# Side-chain variants of a minibinder against Glr1374

The binder covered a surface of the bacterial protein Glr1374 that ran from a helix near the N-terminus, across strands rich in small residues, to a neighbouring loop. All structures and binding effects described here were computed, and none was measured.

Target sequence: MFSDLRDLYQEVILDHYKRPRNFGLLEAANREAEGHNPLCGDQVTIYLQVEDGIVKDIRFQGAGCAISTASASLMTDALKGKSVQEVDTLFERFHRLVTDSSAEAGPELGKLAILAGVREYPVRVKCATLAWHTLQAALRGSGAVTTE

Starting binder, 94 residues: GAEEFFELAEKMMKEMEKQEKKVFKKLSKKKRKKAKKLFKKTMKKIRKLLQESLKEFEEHEDEMSDKEKDKAFLNFVYKFDDIRAEYARIVLNQ

Predicted starting complex, target first:
């Protein structure tokens, strides 16, 4: 029986890598940005439909490592339907989770909490946060972002 | 199984080719020629990795649990990611 959190982590990563949620173009998008991670060559594009301060729909495309793809898939699933303020709060909490060894996952992070282990691998932190920085660029109307 | 492993790996390689075409369009003619030559070598490394990984997977598949099969594929994915990252560092930092 697999009750090991490490095994759950691998299963969720693989599931979201093999079957990414919200993958593809969004015809109704009114916000868009492209993000680039020069350390691993990842590139992601985030498409948003923001109406009345709410992320009504969100999609992504790109070529990324397993961690960045899973992070983008988990992010888009978590953020659909959220207000921009909720998105900002979730990003701050997620970023802290993957960068600060003392941070605890709150219940609102949900499955995103499985990415906490990346904080032990500083290079992989950039993989995990690329989609989130790209999302922030899309919300602000910036066209491109690079994680350094 | 082995068939799914191969299909997923082929999808990864096709996606890499699609993204690389976009990168090539952003490069000068001189840098594009150099990048295409390096990309060919990179894809040869990836095909060799796939052949080796799939051979080992097929040899042990009947003895593996579903979780062990997933772990084997994920190990291939991580190695694929490393090869792609090495290529990207050379091309994108020129």
């Amino acid at each position: 029986m697999f009750s090991d959190l490490r095994d759950l982590y691998q299963e969720v990563i693989l599931d979201h890598y093999k079957r990414p949620r919200n993958f593809g173009l969004l015809e109704a998008a009114n916000r868009e940005a492209e993000g680039h991670n020069p350390l691993c060559g990842d590139q992601v594009t985030i498409y948003l439909q923001v109406e009345d301060g709410i992320v009504k729909d969100i999609r992504f495309q790109g070529a990324g490592c397993a961690i960045s793809t899973a992070s983008a898939s988990l992010m888009t699933d978590a953020l659909k339907g959220k207000s921009v303020q909720e998105v900002d709060t979730l990003f701050e909490r997620f970023h802290r989770l993957v960068t600060d060894s003392s941070a605890e996952a709150g219940p609102e992070l949900g499955k995103l909490a499985i990415l906490a282990g990346v904080r032990e691998y500083p290079v992989r932190v950039k993989c995990a946060t690329l989609a989130w920085h790209t999302l922030q660029a899309a919300l602000r109307g910036s066209g491109a972002v690079t994680t350094e | 199984g082995a068939e799914e492993f191969f299909e997923l790996a082929e999808k990864m390689m096709k996606e890499m080719e699609k993204q690389e075409k976009k990168v090539f369009k952003k490069l000068s003619k001189k840098k594009r020629k150099k990048a295409k030559k390096l990309f060919k070598k990179t894809m040869k490394k990836i095909r060799k990795l796939l052949q080796e990984s799939l051979k080992e997977f097929e040899e042990h598949e009947d003895e593996m649990s579903d979780k062990e099969k997933d772990k084997a594929f994920l190990n291939f994915v991580y190695k694929f990611d490393d090869i792609r990252a090495e290529y990207a560092r050379i091309v994108l930092n020129q």

Binder helix 3 supplied most of the interface, with support from helix 1. Each candidate was made from the incumbent, the best design so far, and compared with it. Edits always refer to binder residues.

## Helix 3 and the target strands

D81N rendered the binder less potent in predicted binding. Binder D81 had rested against target C65 and hydrogen-bonded to the backbone of target A66. Asparagine has a similar shape but no charge, and it left the complex without a reliable pose.

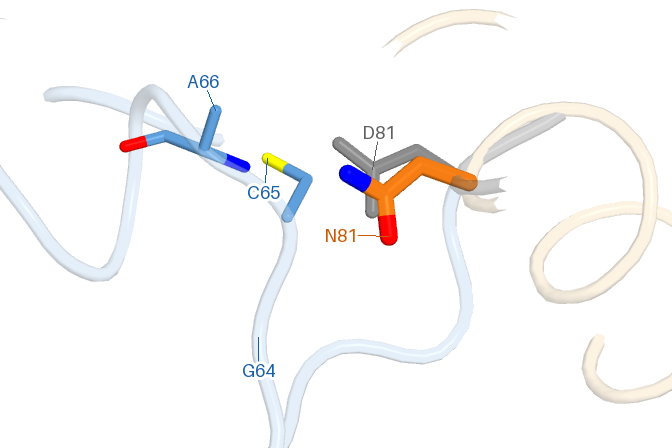
D81N overlaid on the earlier pose near target G64, C65 and A66, with the old side chain gray, the new one orange and target residues blue. Throughout, dashed lines are the polar contacts of just the one model drawn; the text follows the consensus of the predictions, so the two can differ.

D81Y seemed to diminish modelled affinity. A bulky, neutral ring replaced the carboxylate beside target C65 and A66. The binder could not be placed with confidence, so crowding and loss of charge both remained possible causes.

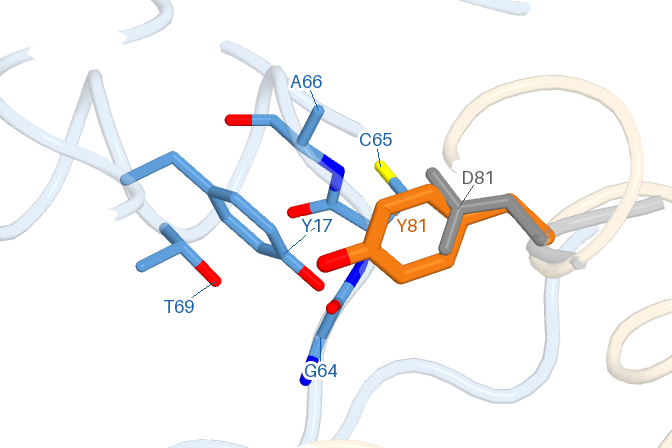
D81Y overlaid on the earlier pose near target Y17, C65 and A66.

Taken as a pair, K67H/R84N appeared to disfavor predicted binding. Binder K67 had only grazed target E11, whereas binder R84 had formed a salt bridge with target D42, bonded to the target G41 backbone and leaned on target G64. That made R84N the likelier cause, but the new pose was uncertain and neither edit was isolated.

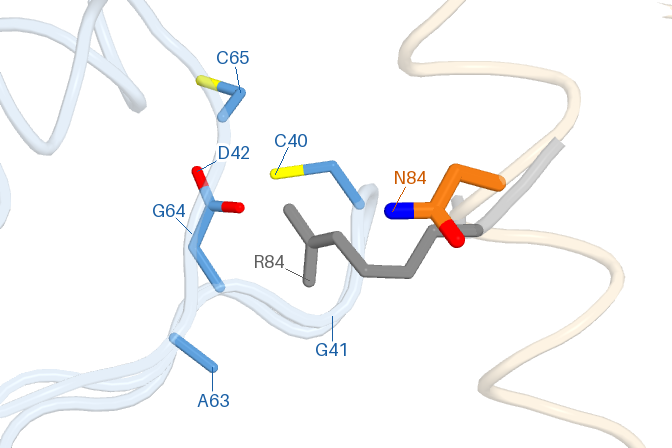
R84N beside target G41, D42 and G64.

As I read the prediction, D81A was a loss for binding. A methyl group cannot accept a hydrogen bond from the target A66 backbone, and no dependable pose emerged. The starting design remained the incumbent.

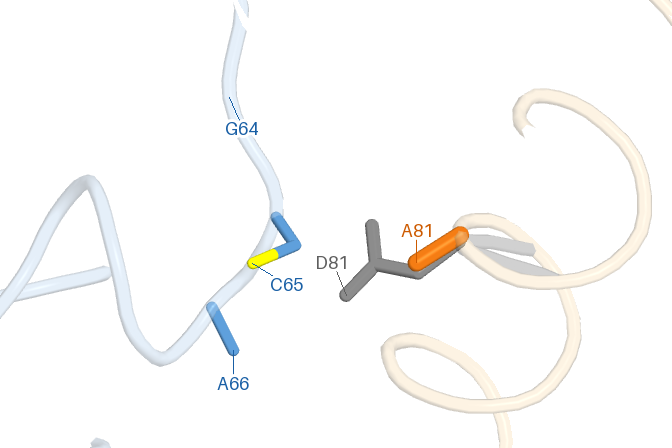
D81A overlaid on the earlier pose near target G64, C65 and A66.

## Helices 1 and 2

The status of M12K was predicted affinity improved over the incumbent, and the edit was carried forward. On helix 1, lysine lay against target Y17 as methionine had. Binder L8 moved from target K18 to Y17, binder Q19 eased away from target A63, and binder K26 lost its salt bridge to target E34. Lysine may suit this spot by laying its carbon chain along the ring with its charge in water, though the contacts did not clearly explain the gain.

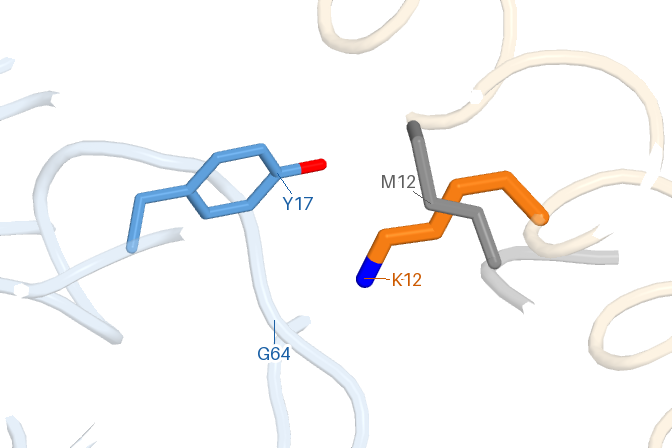
M12K beside target Y17 and G64.

S53A left the binder neither more nor less potent in modelled binding. Neither side chain at this helix 2 position held a target contact. Binder Y78 lost touch with target L5 at no evident cost, and the edit was not kept.

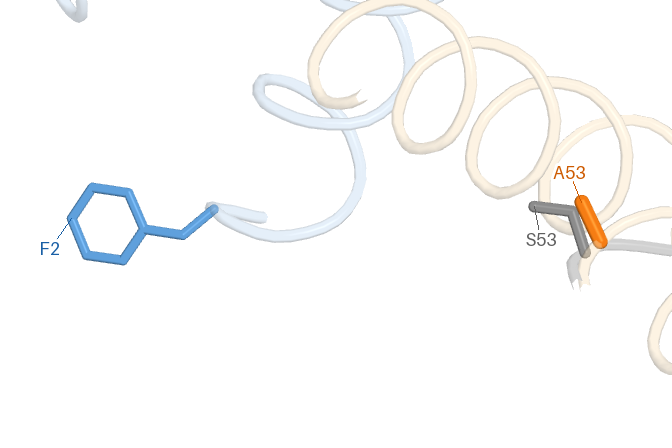
S53A shown with target F2.

Q19V seemed to leave predicted affinity intact. The helix 1 glutamine had only brushed target A63, so there was probably little to lose when the shorter valine made no lasting contact. Binder Y78 gained a backbone hydrogen bond to target R124 and parted from target L5. The incumbent stayed.

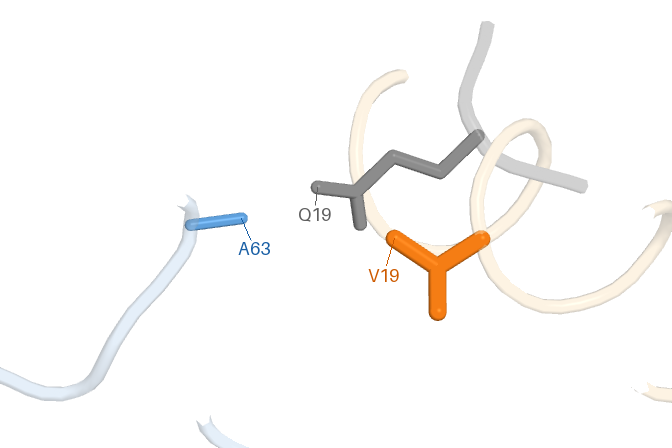
Q19V shown with target A63.

## The contact face of helix 3 and its surroundings

Taken on its own, R84K appeared binding-neutral in the model and was not adopted. Lysine preserved the salt bridge to target D42 but gave up the contact with target G64, while binder Y78 again left target L5. This suggested that positive charge mattered more than arginine's shape.

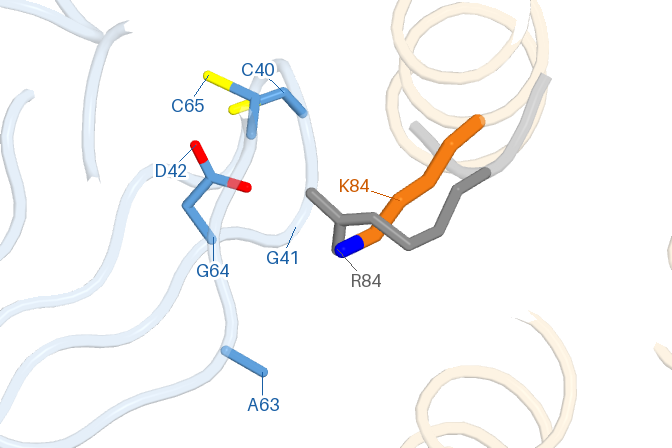
R84K beside target G41, D42 and G64.

The way I saw it, D81E was a non-event for predicted binding. The longer acid still touched target C65 but lost the bond to the target A66 backbone, and the pose shifted. Binder L8 met target K18, and binder K11 and K12 bonded to the backbones of target K18 and Y17. In exchange, binder D70, Y78 and D82 lost their respective contacts with target L14, A66 and R124. Aspartate was retained, although its particular hydrogen bond looked dispensable.

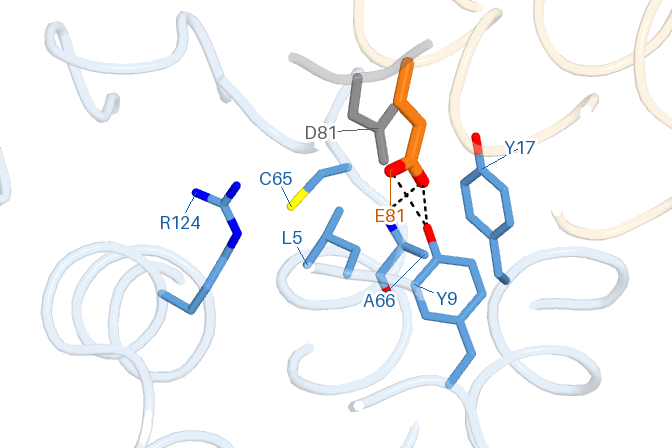
D81E among target Y17, C65, A66 and R124.

The status of D81N, now on the incumbent carrying M12K, was predicted affinity greatly diminished. The aspartate's contacts with target C65 and A66 again gave way to an unreliable pose. Only glutamate had substituted without penalty, so I inferred that the site preferred negative charge. Target A66 begins a helix, where exposed backbone NH groups commonly welcome a carboxylate.

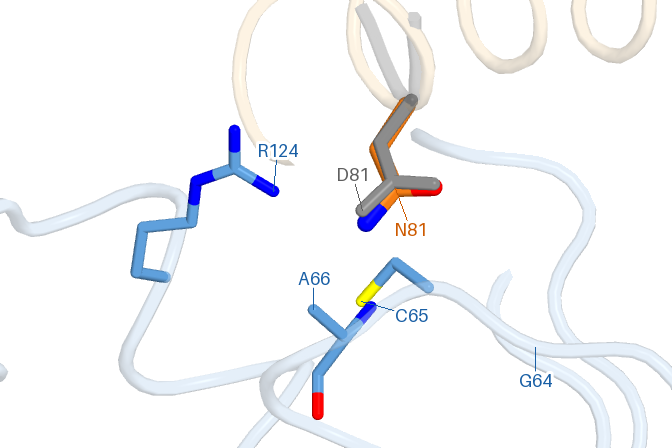
D81N overlaid on the earlier pose near target C65, A66 and R124.

E56K/A72L rendered the binder no more and no less potent in computed binding. These positions, on helices 2 and 3, had no stable target contact before or after. Only the contact between binder Y78 and target L5 dropped out, and the pair was set aside.

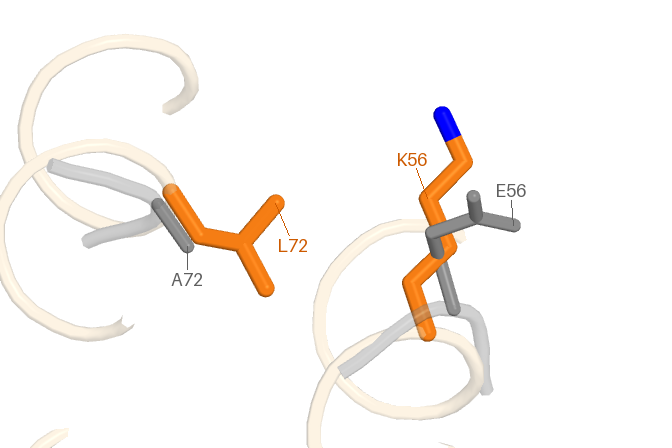
E56K/A72L with the old binder overlaid on the new pose and no target residue near enough to draw.

Y78L/V91L seemed to preserve modelled affinity. Binder Y78 had nestled against target L5, A66 and I67, while leucine touched target L5, I67 and R124, suggesting that this largely nonpolar patch did not require a ring. Binder position 91 stayed clear of the interface. Neither edit was kept.

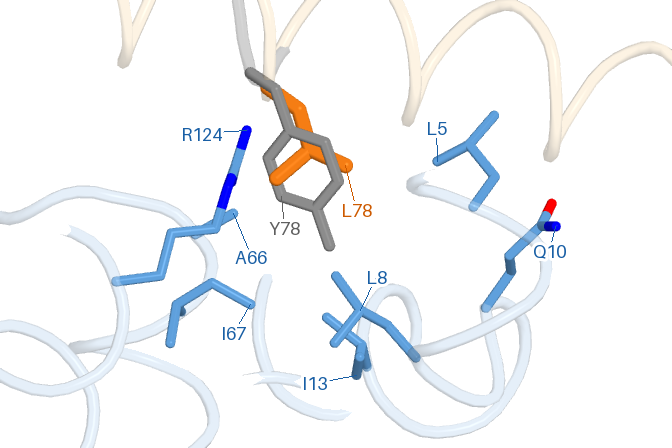
Y78L among target L5, A66, I67 and R124.

Taken together, S53T/R84M appeared to disfavor predicted binding strongly. Binder S53 had held no target contact, but methionine removed the charge that paired binder R84 with target D42. I suspected that loss, although no trustworthy pose emerged and a contribution from threonine could not be excluded.

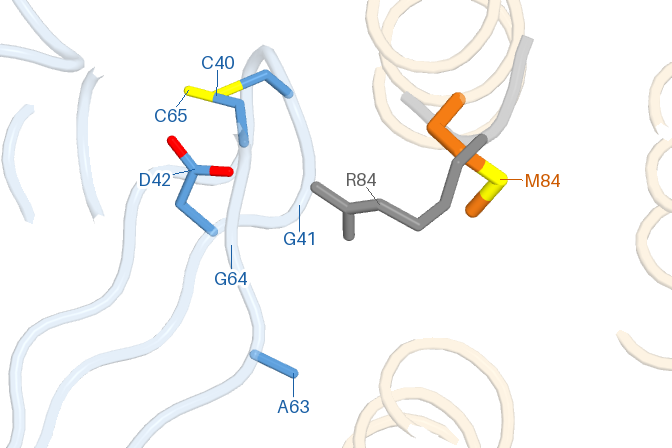
R84M beside target G41, D42 and G64.

To my eye, R84S was a loss for computed binding. The short, neutral serine held neither target D42 nor G64, and binder Y78 slipped off target L5. Set beside the tolerated lysine, this supported a need for a long, positive side chain. The incumbent still carried only M12K.

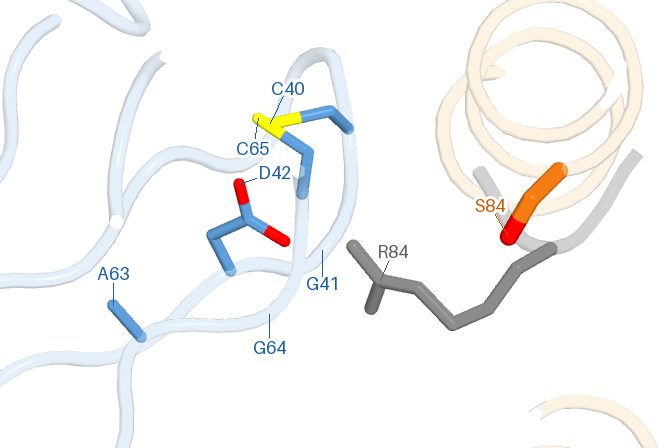
R84S shown with target G41, D42 and G64.

## Around target A63, Y17 and the P38 loop

The status of M16I was modelled affinity improved over the incumbent, and it was carried forward with M12K. The helix 1 methionine had made no consistent target contact, and isoleucine just reached target A63. Binder Q19 settled back against target A63, and binder R84 regained its bond to the target G41 backbone. Binder L8 returned from target Y17 to K18, while binder Y78 lost target L5. The branched side chain may have helped indirectly by adjusting how the helices sat.

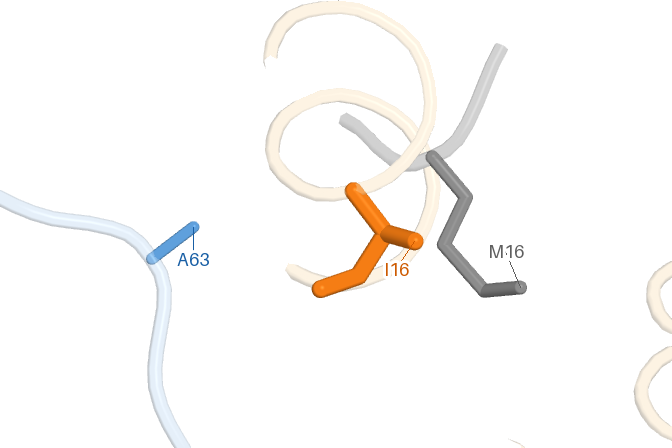
M16I shown with target A63.

F80K/L92N rendered the binder more potent in predicted binding, and both helix 3 edits were kept. Binder F80 had lacked a steady target contact, whereas lysine hydrogen-bonded to target Y17. Binder L92 had skimmed target P38 and G41, whereas asparagine sat against P38 and bonded to its backbone. Elsewhere, binder K12 bonded to the target Y17 backbone, binder Q19 met target Q43, and binder K26 recovered its salt bridge to target E34. Packing of binder K67 against target E11 and binder Y78 against target I67 was lost. Both edits put hydrogen-bond donors within reach of acceptors, a plausible benefit, but neither could be credited alone.

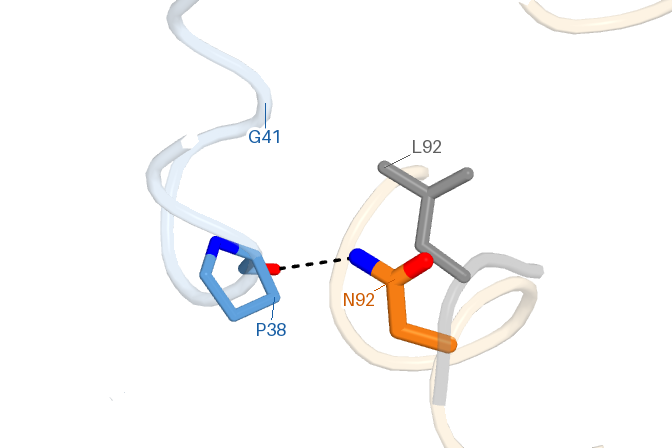
L92N beside target P38 and G41.

## The interface as a whole

The best design overall carried M12K/M16I/F80K/L92N. Its predicted binding ranked far above that of the start, and its interface was modelled with confidence.

Final sequence: GAEEFFELAEKKMKEIEKQEKKVFKKLSKKKRKKAKKLFKKTMKKIRKLLQESLKEFEEHEDEMSDKEKDKAFLNFVYKKDDIRAEYARIVNNQ

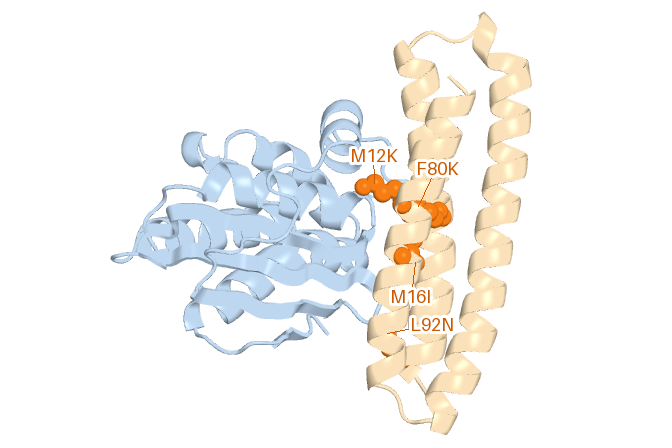
The final complex, with the target pale blue, the binder pale orange and side chains that differ from the start as orange spheres.

The predictions favored two charged anchors on binder helix 3: an acid at position 81, facing target C65 and A66, and arginine or lysine at 84, near target G41 and D42. In the final model, binder R84 bonded to the backbones of target G41 and A63, so its value may extend beyond the earlier salt bridge. Binder F73, L74 and V77 covered the target's N-terminal helix, and binder A85 and A88 lay against target C40, although none of these was varied.

Around that core, the predictions favored lysine at binder position 12, isoleucine at 16, and lysine at 80 together with asparagine at 92. Position 78 accepted tyrosine or leucine, and edits confined to positions that never touched the target brought no predicted gain. The changes to avoid were neutral replacements at 81 or 84, since every candidate carrying one was predicted to bind less well.